# A nanobody against bacterial cytidine deaminase

This site on bacterial cytidine deaminase poses a mixed chemical problem. Its loops and helices set aromatic rings beside charged side chains and exposed backbone, so a binder has to cover greasy surface without stranding polar groups away from water. All structures and binding effects here are computed from models rather than measured.

The target sequence: MNTAQLISEARQAQSKAYAPYSNFQVGAALLTASGKIYQGANIENSSFGLTVCAERNAVFKAVYDGERDLAAIAVCSSGSGYVYPCGACLQVLAEFSPQIRVIISNENDDFREYELKELLPQIFSL

The starting nanobody: QVQLQESGGGLVQAGGSLRLSCAASGTIFSSIAMGWYRQAPGKQREWVAGIASNGNTDYADFVKGRFTISRDNAKNTVFLQMNSLKPEDTAVYYCNRFYPGYHYDGDPWGKGTQVTVSS

Numbering runs sequentially along each chain, not by an antibody scheme. Initially, the nanobody's CDR1 meets target Ser22 and Asn23, its CDR2 lies against target Tyr21 and Phe48, and its CDR3 reaches target Glu55 before running alongside target Ser80 to Cys86. Each mutant is made from the working design, the best nanobody so far, and replaces it only if predicted to bind better.

## CDR3 and its neighbors in the site

Taken as a pair, Ala52His and Tyr102Phe appear binding-neutral in the prediction, so the starting design stays. Without its hydroxyl, binder residue 102 loses hydrogen bonds to the target's Glu55 side chain and Ala54 backbone, though the ring still meets target Val26 and Val83. Binder His52 adds hydrogen bonds to the backbone of target Asn45 and Ser46, which may offset the loss.

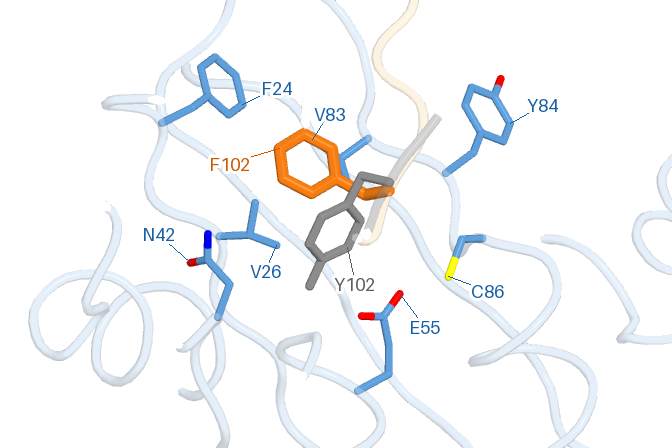
Tyr102Phe, with the old side chain in gray, the new one in orange, and target residues including Val26, Glu55 and Val83 in blue. Dashes in these pictures mark polar contacts in a single prediction; the description keeps to bonds found in a majority of the models.

With the working design as the baseline, the Phe98Val, Tyr102Met and Asp105Ile mutant has lower predicted affinity. Methionine trades the tyrosine's network around target Glu55 for contact with target Phe24 alone, and isoleucine finds no lasting partner. Binder His103 and Tyr104 also lose their hydrogen bonds to the target backbone, suggesting that this whole stretch loosens.

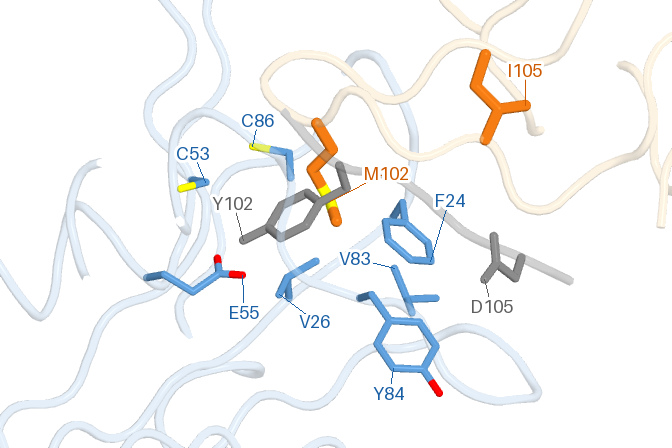
Tyr102Met and Asp105Ile with target Phe24, Glu55 and Tyr84.

For the Arg97Asn and Gly101Pro mutant, the computed strength of binding shrinks. The arginine only grazes the target, and asparagine makes no consistent contact. The new proline rests against target Cys53 and Cys86, but binder Pro100 comes away from target Ser22 and Thr51. Consecutive prolines may stiffen the loop in an awkward shape.

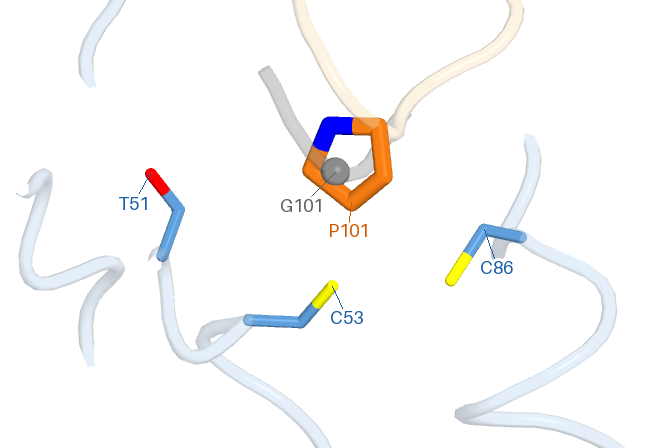
Gly101Pro with target Thr51, Cys53 and Cys86.

Taken together, Tyr99Trp and His103Gln appear to disfavor binding in the model. Tryptophan meets target Phe24 as tyrosine does, while glutamine keeps the main-chain hydrogen bond with target Tyr84 and shifts its packing from target Cys86 to Leu126. Binder Pro100 loses target Phe48, but these modest changes offer no clear cause.

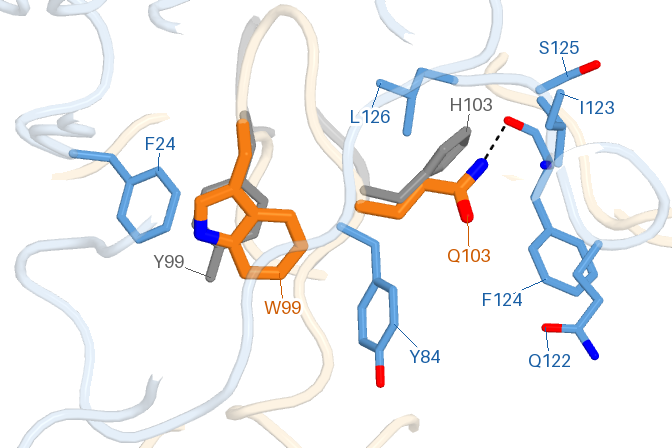
His103Gln and Tyr99Trp with target Phe24, Tyr84 and Leu126.

Against the working design, combining Ala33Gln, Asp58Ser and Asp105Thr lowers predicted affinity. The original residues touch target Ser22, Phe48 and Tyr84, respectively. The mutant cannot be placed reliably on the target, so there are no new contacts to interpret.

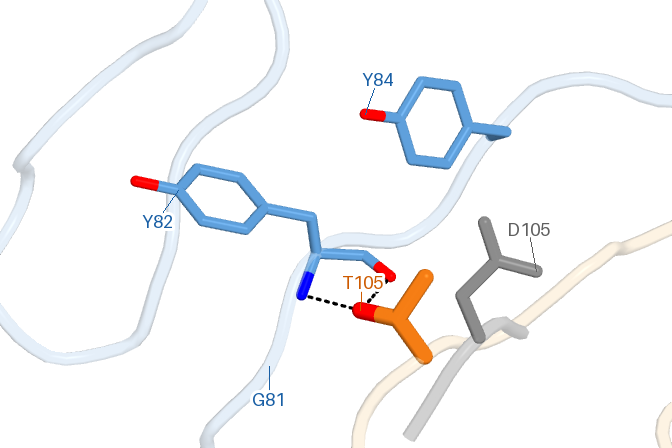
Asp105Thr with target Gly81, Tyr82 and Tyr84.

For the Ala33Gly, Asp58Arg, Tyr99Arg and Gly101Arg mutant, binding is expected to weaken. Again the model settles on no trustworthy arrangement. Bulky cations may be hard to fit where aspartate meets target Phe48, tyrosine meets target Phe24 and glycine takes almost no room, but that is conjecture.

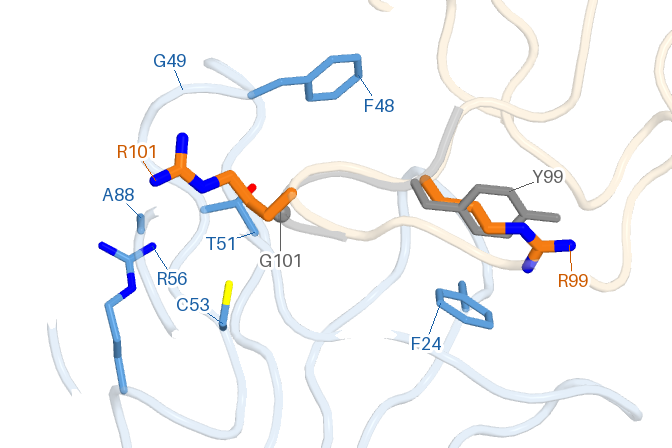
Gly101Arg and Tyr99Arg with target Phe24, Phe48, Cys53 and Arg56.

## The Phe48 patch and the Ser80 to Tyr84 stretch

As a set, Ser53Asn, Phe98Leu and Pro100Arg are predicted to be binding-neutral. Asparagine preserves the hydrogen bonds to target Pro20 and Tyr21, and leucine stays on target Phe48. Where proline offers only packing, arginine adds a salt bridge to target Glu44 and hydrogen bonds to the target's Thr51 and Asn45 backbone. The cost of stripping water from these groups may cancel the gain.

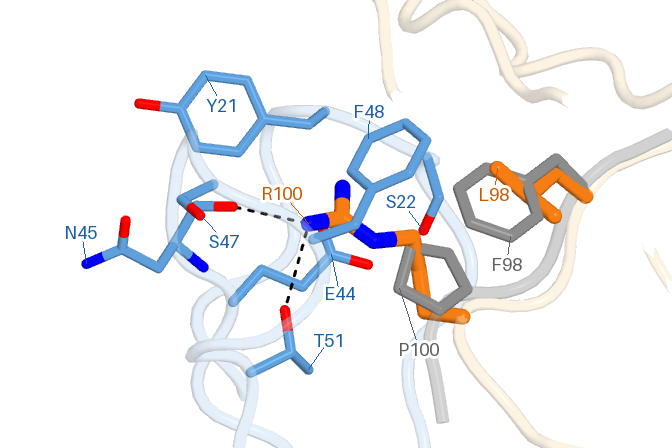
Pro100Arg and Phe98Leu with target Glu44, Asn45, Phe48 and Thr51.

Relative to the working design, still the starting sequence, Ser53Leu, Asp58Pro and Tyr104Lys lower computed affinity. Leucine and proline give up side-chain hydrogen bonds to the backbone of target Pro20 and Phe48, respectively. Lysine still bonds to target Ser80, but loses the tyrosine's bond to target Gly81 and its packing against target Phe24 and Tyr82. Any of these losses could contribute.

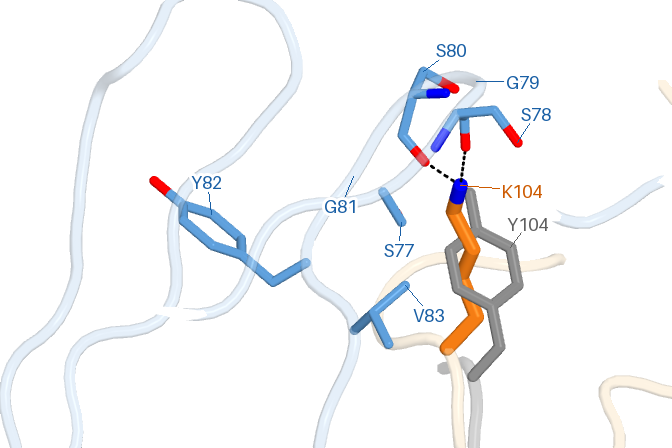
Tyr104Lys with target Ser80, Gly81, Tyr82 and Val83.

For the Asp58Gln, Pro100Phe and Gly101Gln mutant, the predicted strength of binding grows, and it becomes the working design. Phenylalanine keeps the proline's contacts with target Ser22, Phe48 and Thr51 and extends to target Tyr21 and Glu44. Binder Gln101 bonds to the backbone of target Thr51 and lies against target Cys53 and Cys86. Fuller packing plausibly outweighs the hydrogen bond to target Phe48 lost at binder position 58.

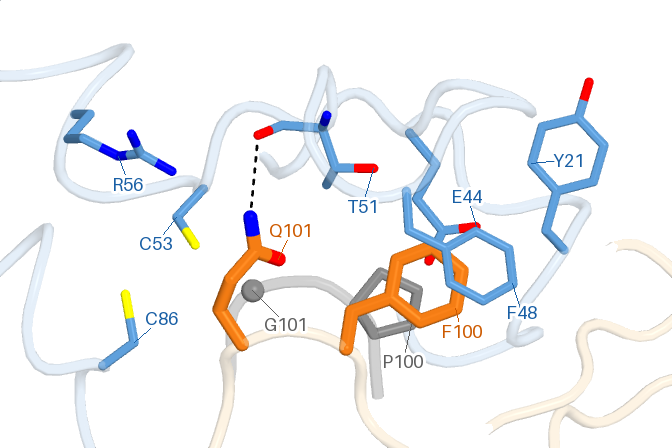
Pro100Phe and Gly101Gln with target Tyr21, Glu44, Phe48, Thr51 and Cys53.

Taken as a group, Asn56Val, Gln58Asp and Asp105Glu appear neutral for modelled binding and are not kept. Valine exchanges a hydrogen bond to target Ser46 for wider packing, while binder Asp58 recovers its bond to the backbone of target Phe48. In the current working design, Asp105 pairs with the main chain of target Tyr82 and forms a salt bridge with target Arg112. Glutamate does both, so the trades look even.

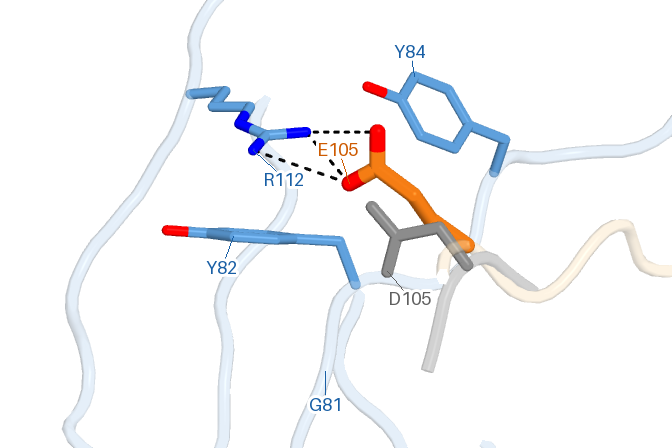
Asp105Glu with target Tyr82, Tyr84 and Arg112.

With the working design as the baseline, Phe98Trp and Phe100Leu leave predicted affinity about level, and neither is adopted. Tryptophan takes over the contact with target Phe48. Leucine loses target Tyr21 and Thr51 but still covers target Ser22, Glu44 and Phe48, which may be enough alongside the larger ring.

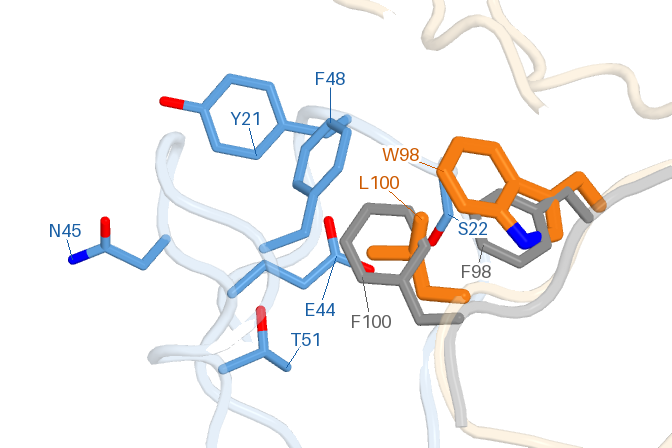
Phe100Leu and Phe98Trp with target Tyr21, Ser22, Glu44 and Phe48.

For the Gln58Asp, Phe98Met, Gln101Gly and Asp105Glu mutant, computed binding strengthens, and all four mutations carry forward. Aspartate regains the bond to the backbone of target Phe48, methionine takes over packing against that residue, and glutamate holds the bridge to target Arg112. Glycine surrenders the glutamine's contacts around target Thr51, while binder Ser31 and Ser53 gain hydrogen bonds to target Asn23. Both acidic mutations also occur in an earlier neutral mutant, so a more pliable CDR3 may be what helps, though nothing isolates it.

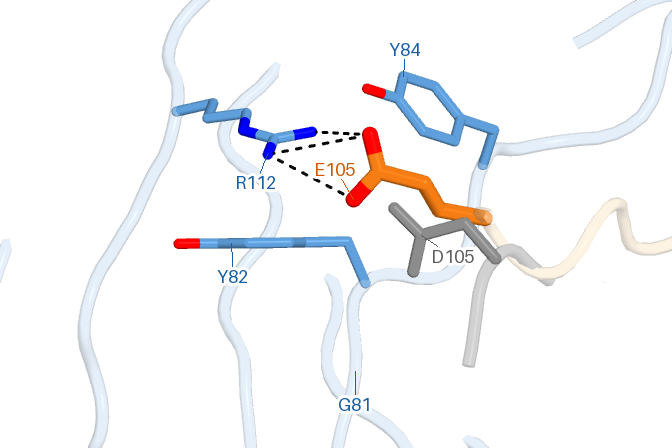
Asp105Glu with target Gly81, Tyr82, Tyr84 and Arg112.

## CDR3 between Phe24 and Tyr84

Together, Phe100Asn, His103Val and Glu105Trp are predicted to disfavor binding strongly. Asparagine bonds to target Thr51 but abandons target Tyr21, Ser22 and Phe48. Tryptophan leans on target Tyr84 at the expense of the bridge to target Arg112 and the main-chain bond with target Tyr82. Valine retains the backbone pairing with target Tyr84, so the other two mutations are the likelier causes.

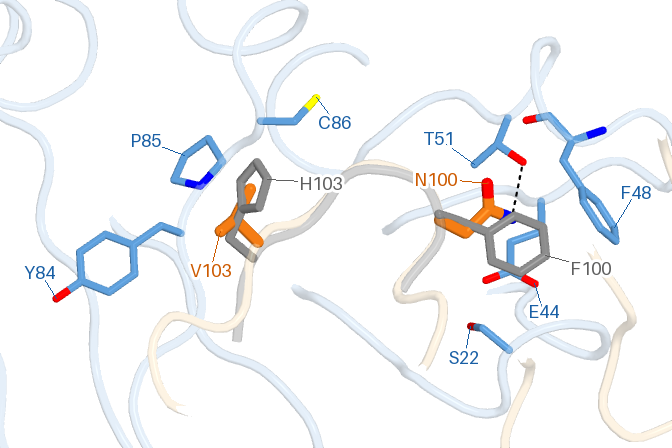
Phe100Asn and His103Val with target Glu44, Phe48, Thr51 and Tyr84.

Compared with the working design, Asn56Gly and Tyr104Val raise predicted affinity, and both are kept. Glycine gives up contact with target Tyr21. Valine still touches target Phe24 and Gly81 but lacks the tyrosine's hydrogen bonds to target Ser80 and Gly81, while binder Tyr102 gains packing against target Phe24. The contacts, mostly losses, do not explain the improvement, although smaller residues might let the loops settle with less strain.

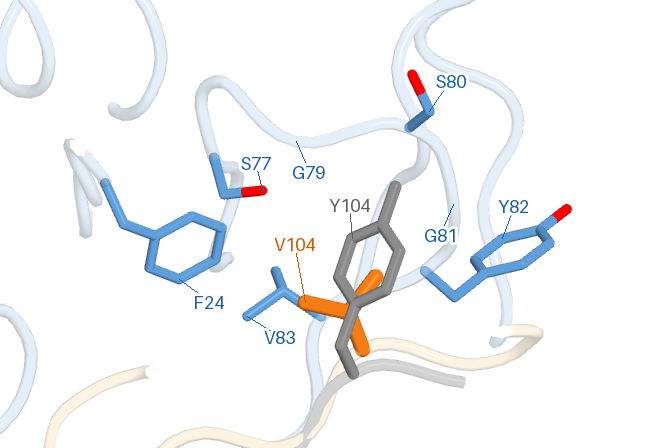
Tyr104Val with target Phe24, Ser80 and Gly81.

For the Ser53Gly, Tyr99Pro and Tyr102Asp mutant, the modelled strength of binding falls sharply. Glycine loses the serine's side-chain bonds to target Pro20 and Tyr21, and proline lets go of target Phe24. Aspartate puts a negative charge near target Glu55, where tyrosine offers a hydrogen bond and broad packing. That repulsion probably compounds the other losses.

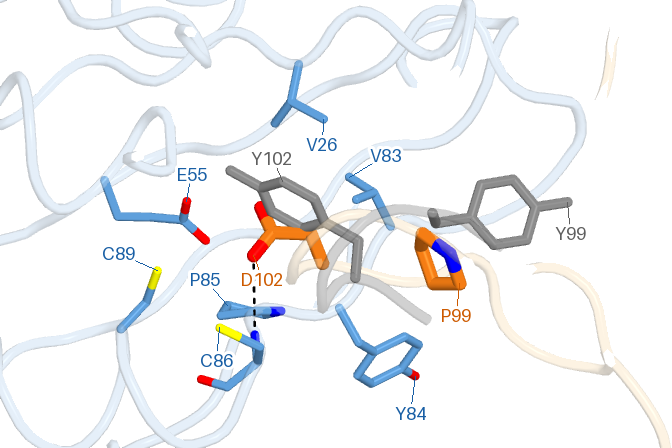
Tyr102Asp and Tyr99Pro with target Val26, Glu55, Tyr84 and Cys86.

## The flanks at Tyr21, Phe48 and Arg112

Taken as a pair, Ser31Thr and Phe100Ile appear to disfavor binding in the prediction. Threonine keeps the backbone hydrogen bond to target Asn23, and isoleucine keeps the ring's partners except target Glu44. Since leucine is tolerated here in another mutant, branching close to the backbone may fit less well, though the threonine could also contribute.

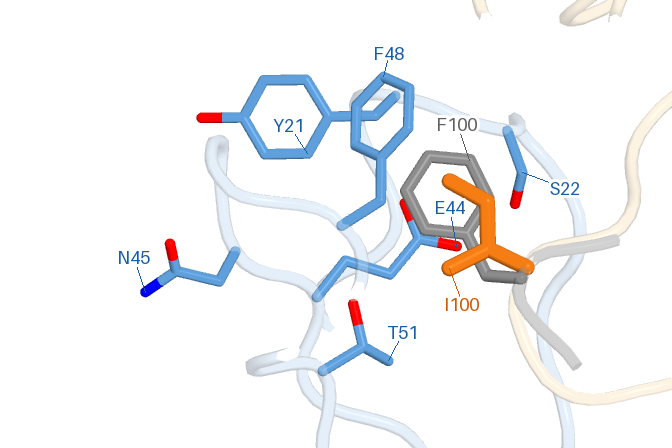
Phe100Ile with target Tyr21, Glu44, Phe48 and Thr51.

With the working design as the reference, Met98Phe and Glu105Leu lower expected affinity. Either residue at binder position 98 lies against target Phe48. Leucine maintains the main-chain bond with target Tyr82 and touches target Tyr84, but cannot form the salt bridge to target Arg112, which seems the likeliest cost.

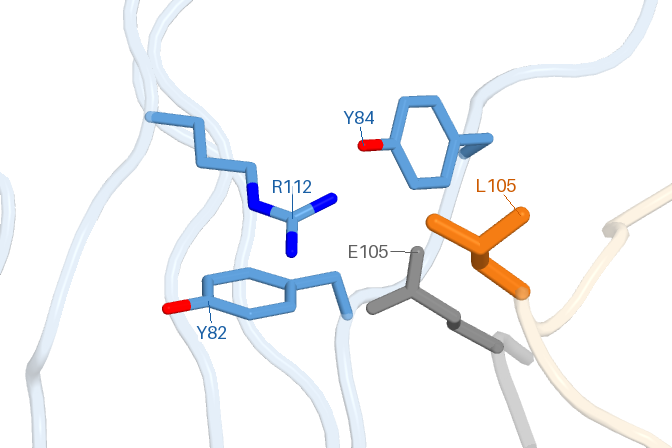
Glu105Leu with target Tyr82, Tyr84 and Arg112.

For the Ile32Asn, Ile51Val and Asp58Gly mutant, predicted binding weakens. Glycine removes the aspartate's packing and hydrogen bond at target Phe48. Binder positions 32 and 51 only skim the target before and after, so any effect of theirs probably comes through the nanobody's own structure.

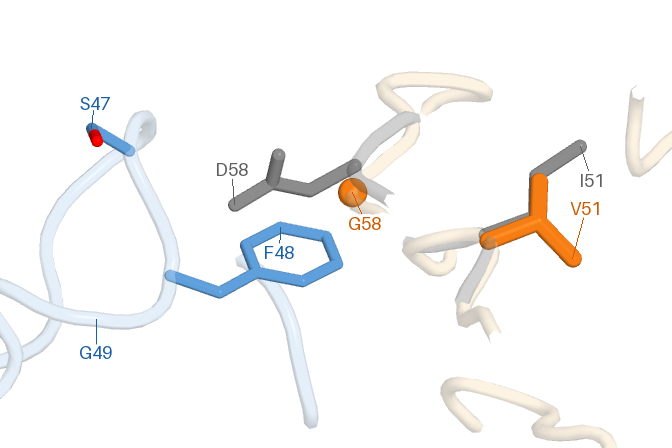
Asp58Gly and Ile51Val with target Ser47, Phe48 and Gly49.

## The interface as a whole

The best design overall differs from the start by Asn56Gly, Phe98Met, Pro100Phe, Tyr104Val and Asp105Glu. It is predicted to bind far better than the starting nanobody, and its interface is modelled with confidence.

Its sequence: QVQLQESGGGLVQAGGSLRLSCAASGTIFSSIAMGWYRQAPGKQREWVAGIASNGGTDYADFVKGRFTISRDNAKNTVFLQMNSLKPEDTAVYYCNRMYFGYHVEGDPWGKGTQVTVSS

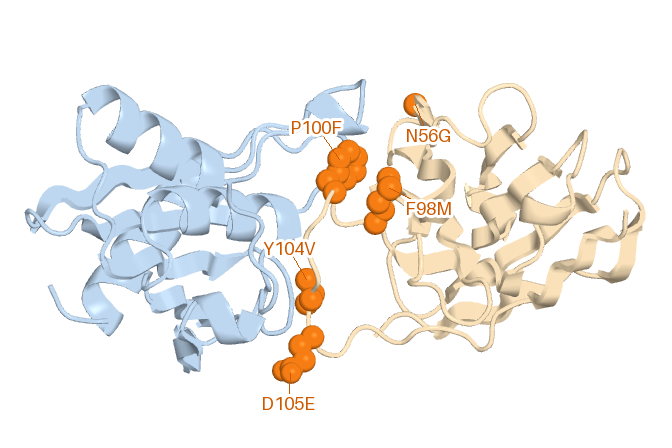
The final complex, with the target in pale blue, the binder in pale orange and the side chains that differ from the start as orange spheres.

Every mutant combines mutations, so the preferences at single positions are inferences. The predictions favor a large hydrophobic side chain at binder position 100, such as phenylalanine spanning target Tyr21, Glu44 and Phe48. They favor an aromatic ring at binder position 102, where tyrosine also bonds to target Glu55, and an acid at 105 within reach of target Arg112.

Around that core, the favored binder keeps Tyr99 against target Phe24, Ser53 and Asp58 bonded to exposed target backbone, and His103 paired with the main chain of target Tyr84. Methionine suits its fairly permissive position 98, and compact residues suffice at 56, 101 and 104.

On the binder, the predictions argue against a negative charge facing target Glu55, a small polar or beta-branched residue at 100, an uncharged residue at 105, and new prolines in the contact loops. Extra hydrogen bonds do not reliably improve predicted binding, which appears to depend more on covering the target's aromatic rings and placing compatible groups beside its charges.